The target was the ferrous iron transporter FeoA-like domain-containing protein from Sutterellaceae.

Target sequence: MIMKKTMSRIHPLTESDLMTNVTVVRMKLDVSEQEKLSQLGLHQGGTIRVLQRALNEPLLLAIGDARIGVNYETAQKIFVY

Starting minibinder: EIYYKKRTVELTLKDGRKVSVPAEEILFEGSKKNFFFSTSALAALLKESKDGIVAVIEFDGRKFRFELKKDAYKATEL

Computed backbone of the complex, before any changes:
Amino acid sequence: MIMKKTMSRIHPLTESDLMTNVTVVRMKLDVSEQEKLSQLGLHQGGTIRVLQRALNEPLLLAIGDARIGVNYETAQKIFVY
Amino acid sequence: EIYYKKRTVELTLKDGRKVSVPAEEILFEGSKKNFFFSTSALAALLKESKDGIVAVIEFDGRKFRFELKKDAYKATEL
Repeated sequence: MIMKKTMSRIHPLTESDLMTNVTVVRMKLDVSEQEKLSQLGLHQGGTIRVLQRALNEPLLLAIGDARIGVNYETAQKIFVY
Repeated sequence: EIYYKKRTVELTLKDGRKVSVPAEEILFEGSKKNFFFSTSALAALLKESKDGIVAVIEFDGRKFRFELKKDAYKATEL
């Protein structure tokens, strides 16, 4: 049976499948906030993976060896594919 | 293989203050431990410093560098 994981196109990070590598396309955030996230390792073009998600709670991400929690509302503005 | 344990962790801020917040210890991907902090816990921490927080977590004889910026946090074992 073939799983339909290849249907993920650009979508908000809060809607990503868990444990699945996705690539950051854009962030609908102020330049200042994007810079703060980039200092933590979360930037455009980066590959990330959502480890844990719950409604209105921070998403736990894996970015390489780093583990980063991102506020739910902020993650809604981060788009991946 | 994922394991969760609800904890209270103590953060030692750069100015020496100690702040306790609820967290979950998560064992994931074989042995890496992560701390999950709720939205309310992070909001409480940001009231203590509007520019963000750099702190140390001591847990089970291990130390983690904790960095919280407005919308995200990072915890890294030292």

All structures and outcomes were computed rather than measured, with each effect judged by comparing predicted interfaces.

## Mutant 1: p.Tyr73Val

Binder Tyr73, in strand 6, lay against target Gly69 and shared a backbone hydrogen bond with it. Its replacement with valine was predicted to be harmful, and the starting design remained the incumbent. The mutant could not be placed reliably on the target. Valine suits strands and can form the same backbone bond, so the aromatic side chain probably mattered.

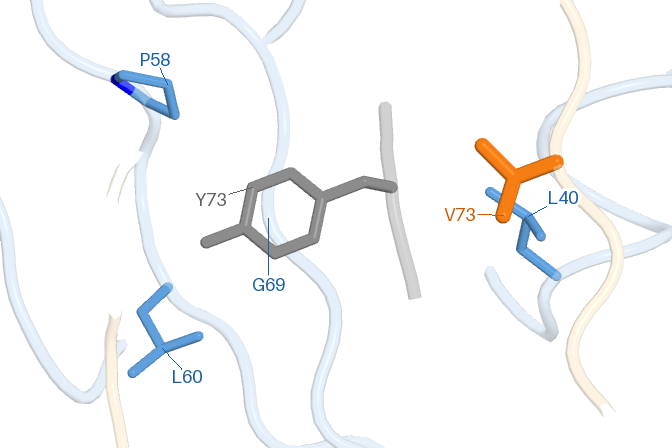
Replacement p.Tyr73Val is overlaid on the earlier pose, with the old side chain gray, the new one orange, and target Leu40, Pro58, Leu60 and Gly69 blue. Each close-up shows one of several predicted models, with close polar atoms joined by dashes; the text goes by what most predictions agree on, which may be fewer bonds.

## Mutant 2: p.Glu29Phe and p.Leu42Val

Binder Glu29, in a loop, formed salt bridges with target Arg49 and Arg67, while Leu42 in binder helix 1 grazed target Pro58 and Asn71. With both replaced, the modelled interface deteriorated. No dependable binding mode emerged. Removing the charge pairing was a plausible cause, but neither replacement was tested alone.

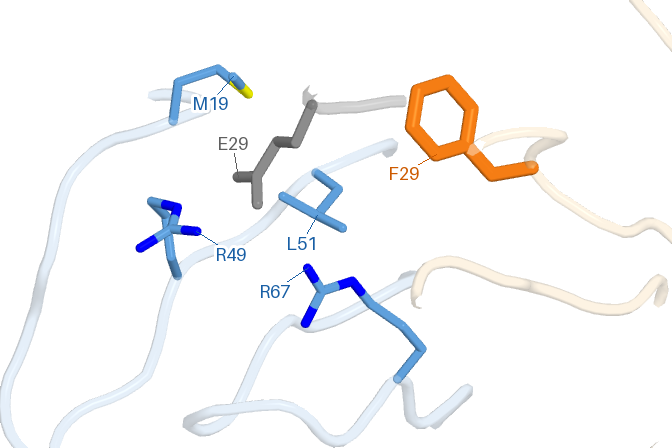
Replacement p.Glu29Phe is overlaid on the earlier pose beside target Met19, Arg49, Leu51 and Arg67.

## Mutant 3: p.Phe37Tyr and p.Asp71His

Both positions lay in binder loops. Phe37 brushed target Pro58. Asp71 rested against target Thr74 and the like-charged Glu33, hydrogen-bonding to Thr74 and, backbone to backbone, to target Asn71. The pair gave a predicted loss. The binder's placement was uncertain, so the contacts could not implicate either the added hydroxyl or the imidazole ring.

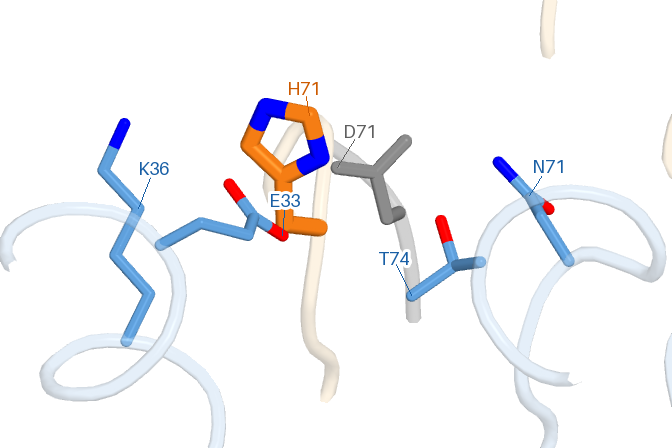
Target Glu33, Lys36, Asn71 and Thr74 are shown with p.Asp71His, superposed on the earlier pose.

## Mutant 4: p.Asp71His and p.Ala72Leu

Histidine again replaced the aspartate beside target Glu33, while leucine replaced binder Ala72, which sat in strand 6 against target Val70. This combination was predicted to be deleterious. No trustworthy complex resulted. Histidine may have been too bulky in both mutants that carried it, although leucine could also have crowded the strand.

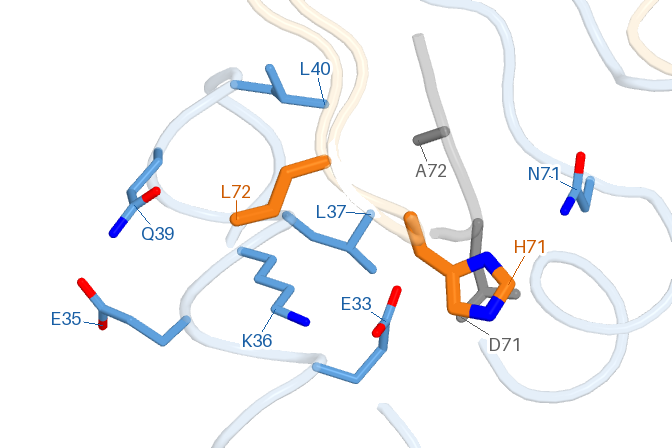
Replacements p.Asp71His and p.Ala72Leu are overlaid on the earlier pose near target Glu33, Lys36, Leu37, Leu40 and Asn71.

## Mutant 5: p.Asp71Asn

Binder Asp71, in contact with target Glu33, Asn71 and Thr74, was exchanged for its neutral amide counterpart. The modelled interface improved, and this mutant became the incumbent. The new asparagine kept the backbone bond to target Asn71 and packing against Thr74, though not the hydrogen bond to that threonine. It also bonded to the backbone of target Glu33 and reached Leu37. The likely benefit was relief of charge repulsion, plus a new hydrogen-bond donor, at almost unchanged size.

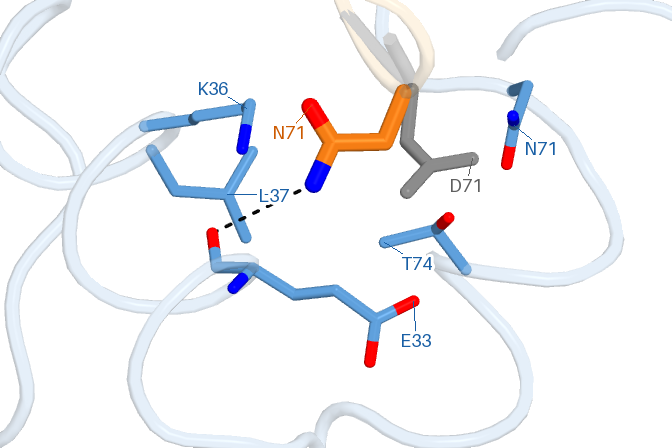
Replacement p.Asp71Asn is shown with target Glu33, Lys36, Leu37, Asn71 and Thr74.

## Mutant 6: p.Lys69Leu

Lys69, in binder strand 5, lay along Lys36, Gln39 and Leu40 of a target helix and hydrogen-bonded to Gln39. Leucine brought a large predicted loss. Its contacts could not be established, but a shorter, branched side chain without an amine presumably lacked both the reach and the polar tip this site favored.

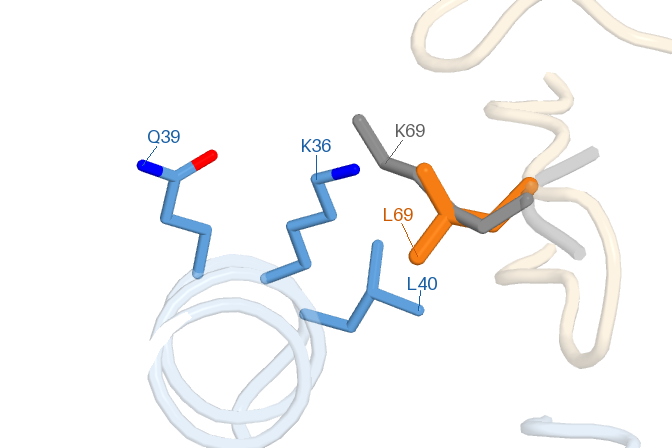
Replacement p.Lys69Leu appears beside target Lys36, Gln39 and Leu40.

## Mutant 7: p.Glu24Leu and p.Tyr73Val

Glu24, in binder strand 2, made only marginal contact with target Gln52, whereas binder Tyr73 paired with target Gly69. Replacing both was predicted to be strongly deleterious. The docking was unreliable. Valine had already been unfavorable alone in the starting design, making it the likelier cause, though the leucine may have contributed.

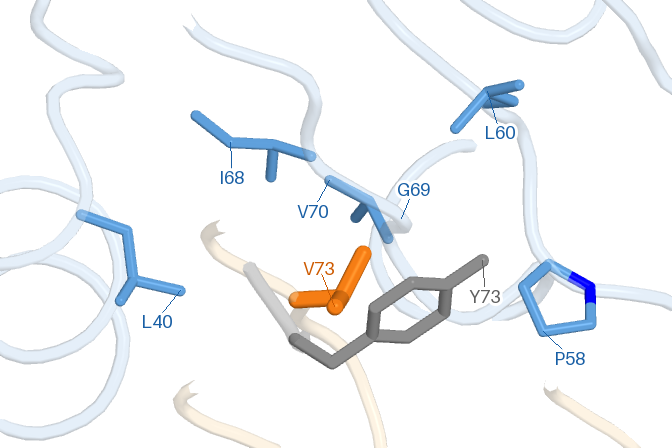
Replacement p.Tyr73Val is superposed on the earlier pose with target Leu40, Pro58, Leu60 and Ile68 to Val70.

## Mutant 8: p.Ala72Ile

Isoleucine replaced binder Ala72, the small residue against target Val70. The modelled interface deteriorated sharply, and no convincing arrangement of the chains remained. Both neighboring binder residues had made backbone bonds to the target, so there was probably little room for a branched side chain.

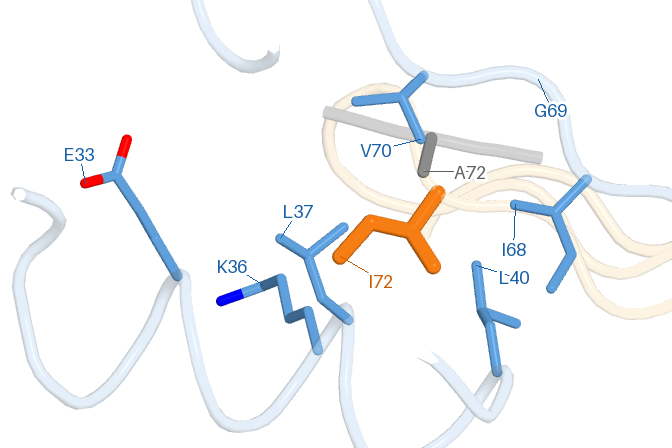
Replacement p.Ala72Ile is overlaid on the earlier pose near target Leu37, Leu40, Ile68 and Val70.

## Mutant 9: p.Phe35Trp

Phe35, in binder strand 3, only skimmed target Leu60. Tryptophan was predicted to be beneficial and was carried forward alongside p.Asp71Asn. The larger ring still made little contact with Leu60, and binder Phe36 lost its packing against target Gln52. These contacts did not explain the gain; better packing within the binder was one possibility.

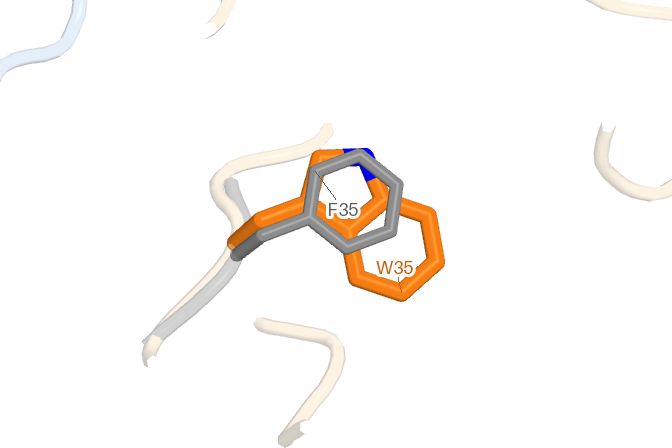
Replacement p.Phe35Trp is shown with no target residue close enough to draw.

## Mutant 10: p.Glu1Lys

This replacement reversed the charge of the binder's first residue, which had no persistent target contact. The result was a large predicted loss. Lysine likewise found no steady partner, but contacts shifted elsewhere. Binder Lys32 lost its salt bridge to target Asp65, and binder Asn34 its packing against target Arg67. Binder Phe36 moved from target Glu57 to Gln52 and Leu60, while binder Asn71 gained a hydrogen bond to target Glu33. The effect appeared indirect, and its mechanism was unclear.

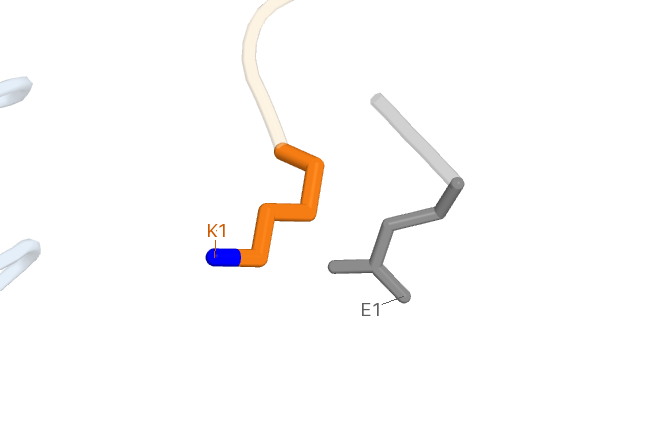
Replacement p.Glu1Lys is shown with the old binder overlaid on the new pose and no target residue nearby.

## Mutant 11: p.Ala72Gly

Glycine removed the methyl group of binder Ala72, next to target Val70. This was predicted to be very harmful. The binder had no well-defined placement, perhaps because glycine gave up packing and loosened the strand. Together with the isoleucine mutant, this suggested a narrow size preference centered on alanine.

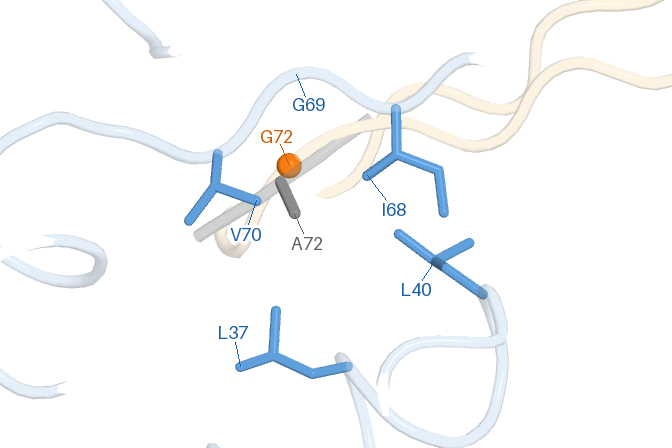
Replacement p.Ala72Gly is superposed on the earlier pose with target Leu37, Leu40 and Ile68 to Val70.

## Mutant 12: p.Glu67Asn

Binder Glu67, in strand 5, leaned on target Leu40. With asparagine there, the modelled interface deteriorated. The binder adopted a different pose, in which the new residue's backbone hydrogen-bonded to target Gln52. Glutamate's longer aliphatic stem may have helped hold the original arrangement by covering the leucine.

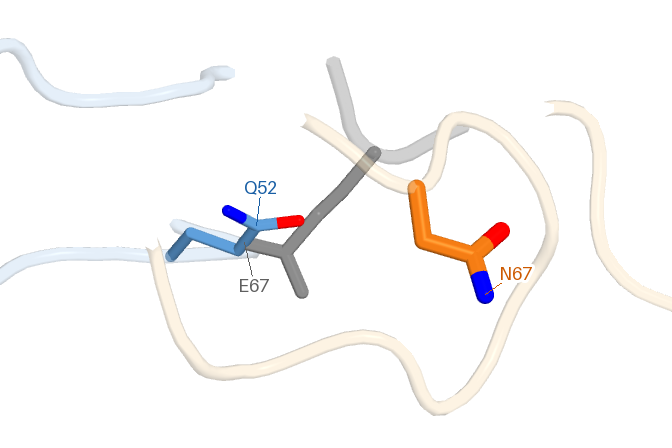
Replacement p.Glu67Asn appears with target Gln52, the old binder overlaid on the new pose.

## Mutant 13: p.Thr39Lys and p.Ala75Val

Thr39, in binder helix 1, hydrogen-bonded to the backbone of target Asn56 and used both backbone and side chain to bond to Glu57. Ala75, in binder strand 6, scarcely reached target Arg67. Together the replacements were predicted to be helpful, and both entered the incumbent.

Binder Lys39 retained only the backbone bond to target Glu57. Binder Val75 formed a backbone-to-backbone bond with target Arg67, and binder Lys74 and Thr76 picked up packing against target Ala66. Valine's preference for strands may have extended the pairing, while lysine may have complemented the nearby acid. Neither could be credited separately.

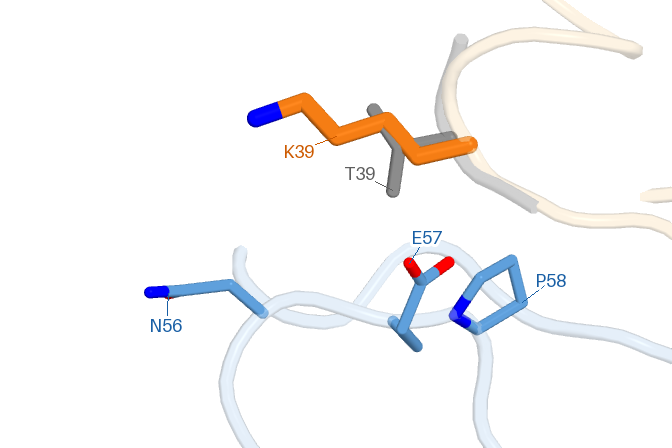
Replacement p.Thr39Lys is shown with target Asn56, Glu57 and Pro58.

## Mutant 14: p.Lys74Asn

Lys74, in binder strand 6, stretched across target Leu40, Ala66 and Ile68. Shortening it to asparagine was predicted to be highly deleterious. Of those contacts only Ile68 remained, and binder Thr76 also lost touch with target Ala66. Lysine's methylene chain had probably served as a hydrophobic cover that a short amide could not supply.

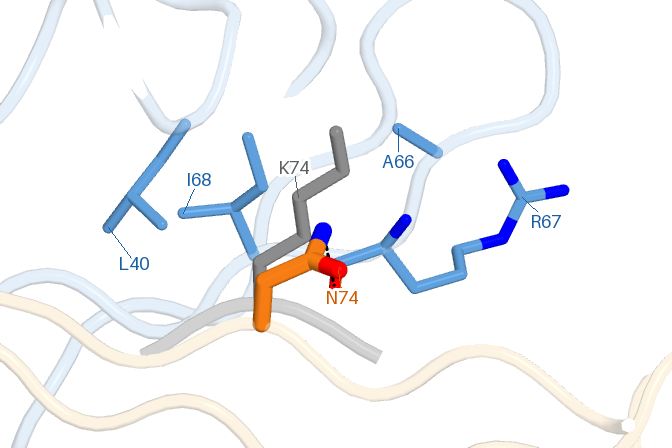
Replacement p.Lys74Asn appears with target Leu40, Ala66, Arg67 and Ile68.

## Mutant 15: p.Glu67Arg and p.Tyr73Arg

Arginine replaced both binder Glu67, which touched target Leu40, and binder Tyr73, which paired with target Gly69. A large predicted loss followed, with no credible pose to inspect. Positive charges may have suited these largely nonpolar contacts poorly, although the two effects could not be separated.

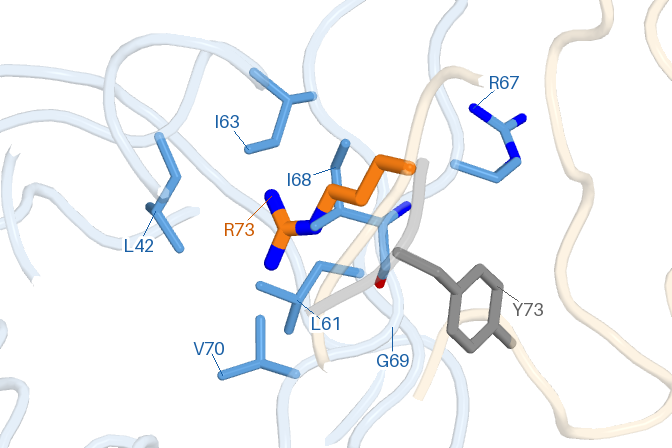
Replacement p.Tyr73Arg is overlaid on the earlier pose with target Leu42, Leu61, Ile63 and Arg67 to Val70.

## Mutant 16: p.Asn34Tyr and p.Asn71Asp

Asn34, in binder strand 3, hydrogen-bonded to target Arg67. Binder Asn71 bonded to the backbones of target Glu33 and Asn71 and touched Leu37 and Thr74. On replacing both, the modelled interface deteriorated markedly.

Tyrosine kept a bond to target Arg67 and packed against it, Leu51 and Leu60. Aspartate regained the bond to target Thr74 but lost Leu37 and the Glu33 backbone bond, and again set like charges together. Binder Thr76 also left target Ala66. Renewed repulsion would fit mutant 5, but tyrosine could have shared the blame despite its added contacts.

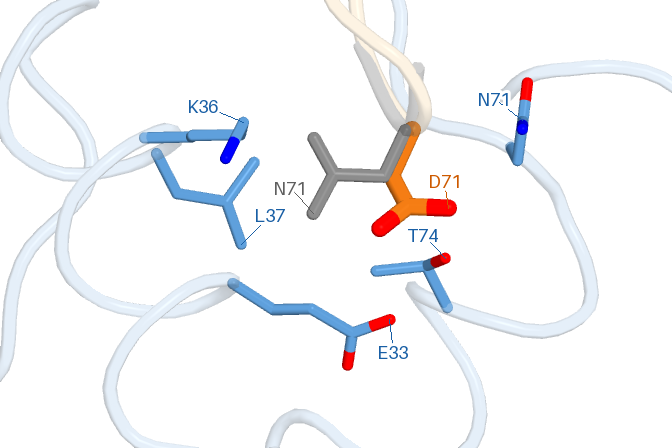
Replacement p.Asn71Asp is shown with target Glu33, Lys36, Leu37, Asn71 and Thr74.

## Mutant 17: p.Glu25Arg

Glu25, in binder strand 2, had no lasting contact with the target. Reversing its charge was predicted to be severely harmful. Arginine made no steady contact either, while binder Asn71 traded packing against target Leu37 for further bonding and packing with target Asn71. These small shifts did not readily explain so large an effect.

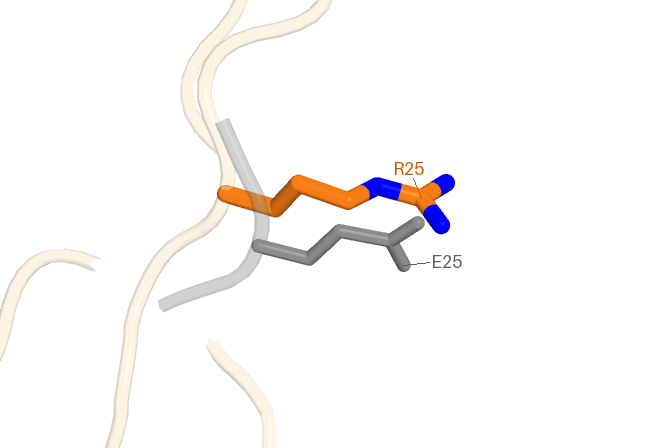
Replacement p.Glu25Arg is shown without target residues, none being near enough to draw.

## The resulting design

The best design was mutant 13, carrying p.Phe35Trp, p.Thr39Lys, p.Asp71Asn and p.Ala75Val. It showed a large predicted gain over the start, and its interface was modelled with confidence.

Final sequence: EIYYKKRTVELTLKDGRKVSVPAEEILFEGSKKNWFFSKSALAALLKESKDGIVAVIEFDGRKFRFELKKNAYKVTEL

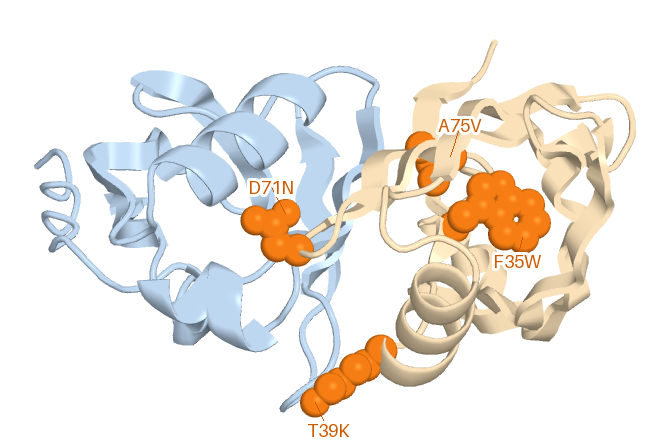
The whole final complex is shown with the target pale blue, the binder pale orange and side chains differing from the start as orange spheres.

The predictions favored a binder whose residues 71 to 75 paired, backbone to backbone, with target Asn71, Gly69 and Arg67. Along that binder segment they preferred a small neutral amide at 71, alanine at 72, tyrosine over valine at 73, and a long side chain at 74 to cover target Leu40, Ala66 and Ile68. Valine at 75 was favored in combination with lysine at 39, and tryptophan at 35 for reasons the contacts left open.

On one flank, the long stems of binder Glu67 and Lys69 covered target Leu40, with the lysine also bonding to target Gln39. Elsewhere, binder Tyr4 and Asn34 hydrogen-bonded to target Gln52 and Arg67, respectively. Binder Phe28 met target Met19 and Leu51, and binder Phe36 met target Glu57 and Pro58.

The predictions disfavored an acid beside target Glu33, a larger or smaller residue at binder position 72, and shorter side chains at 67, 69 and 74. They also disfavored making binder Glu1 or Glu25 positive, even though neither steadily touched the target.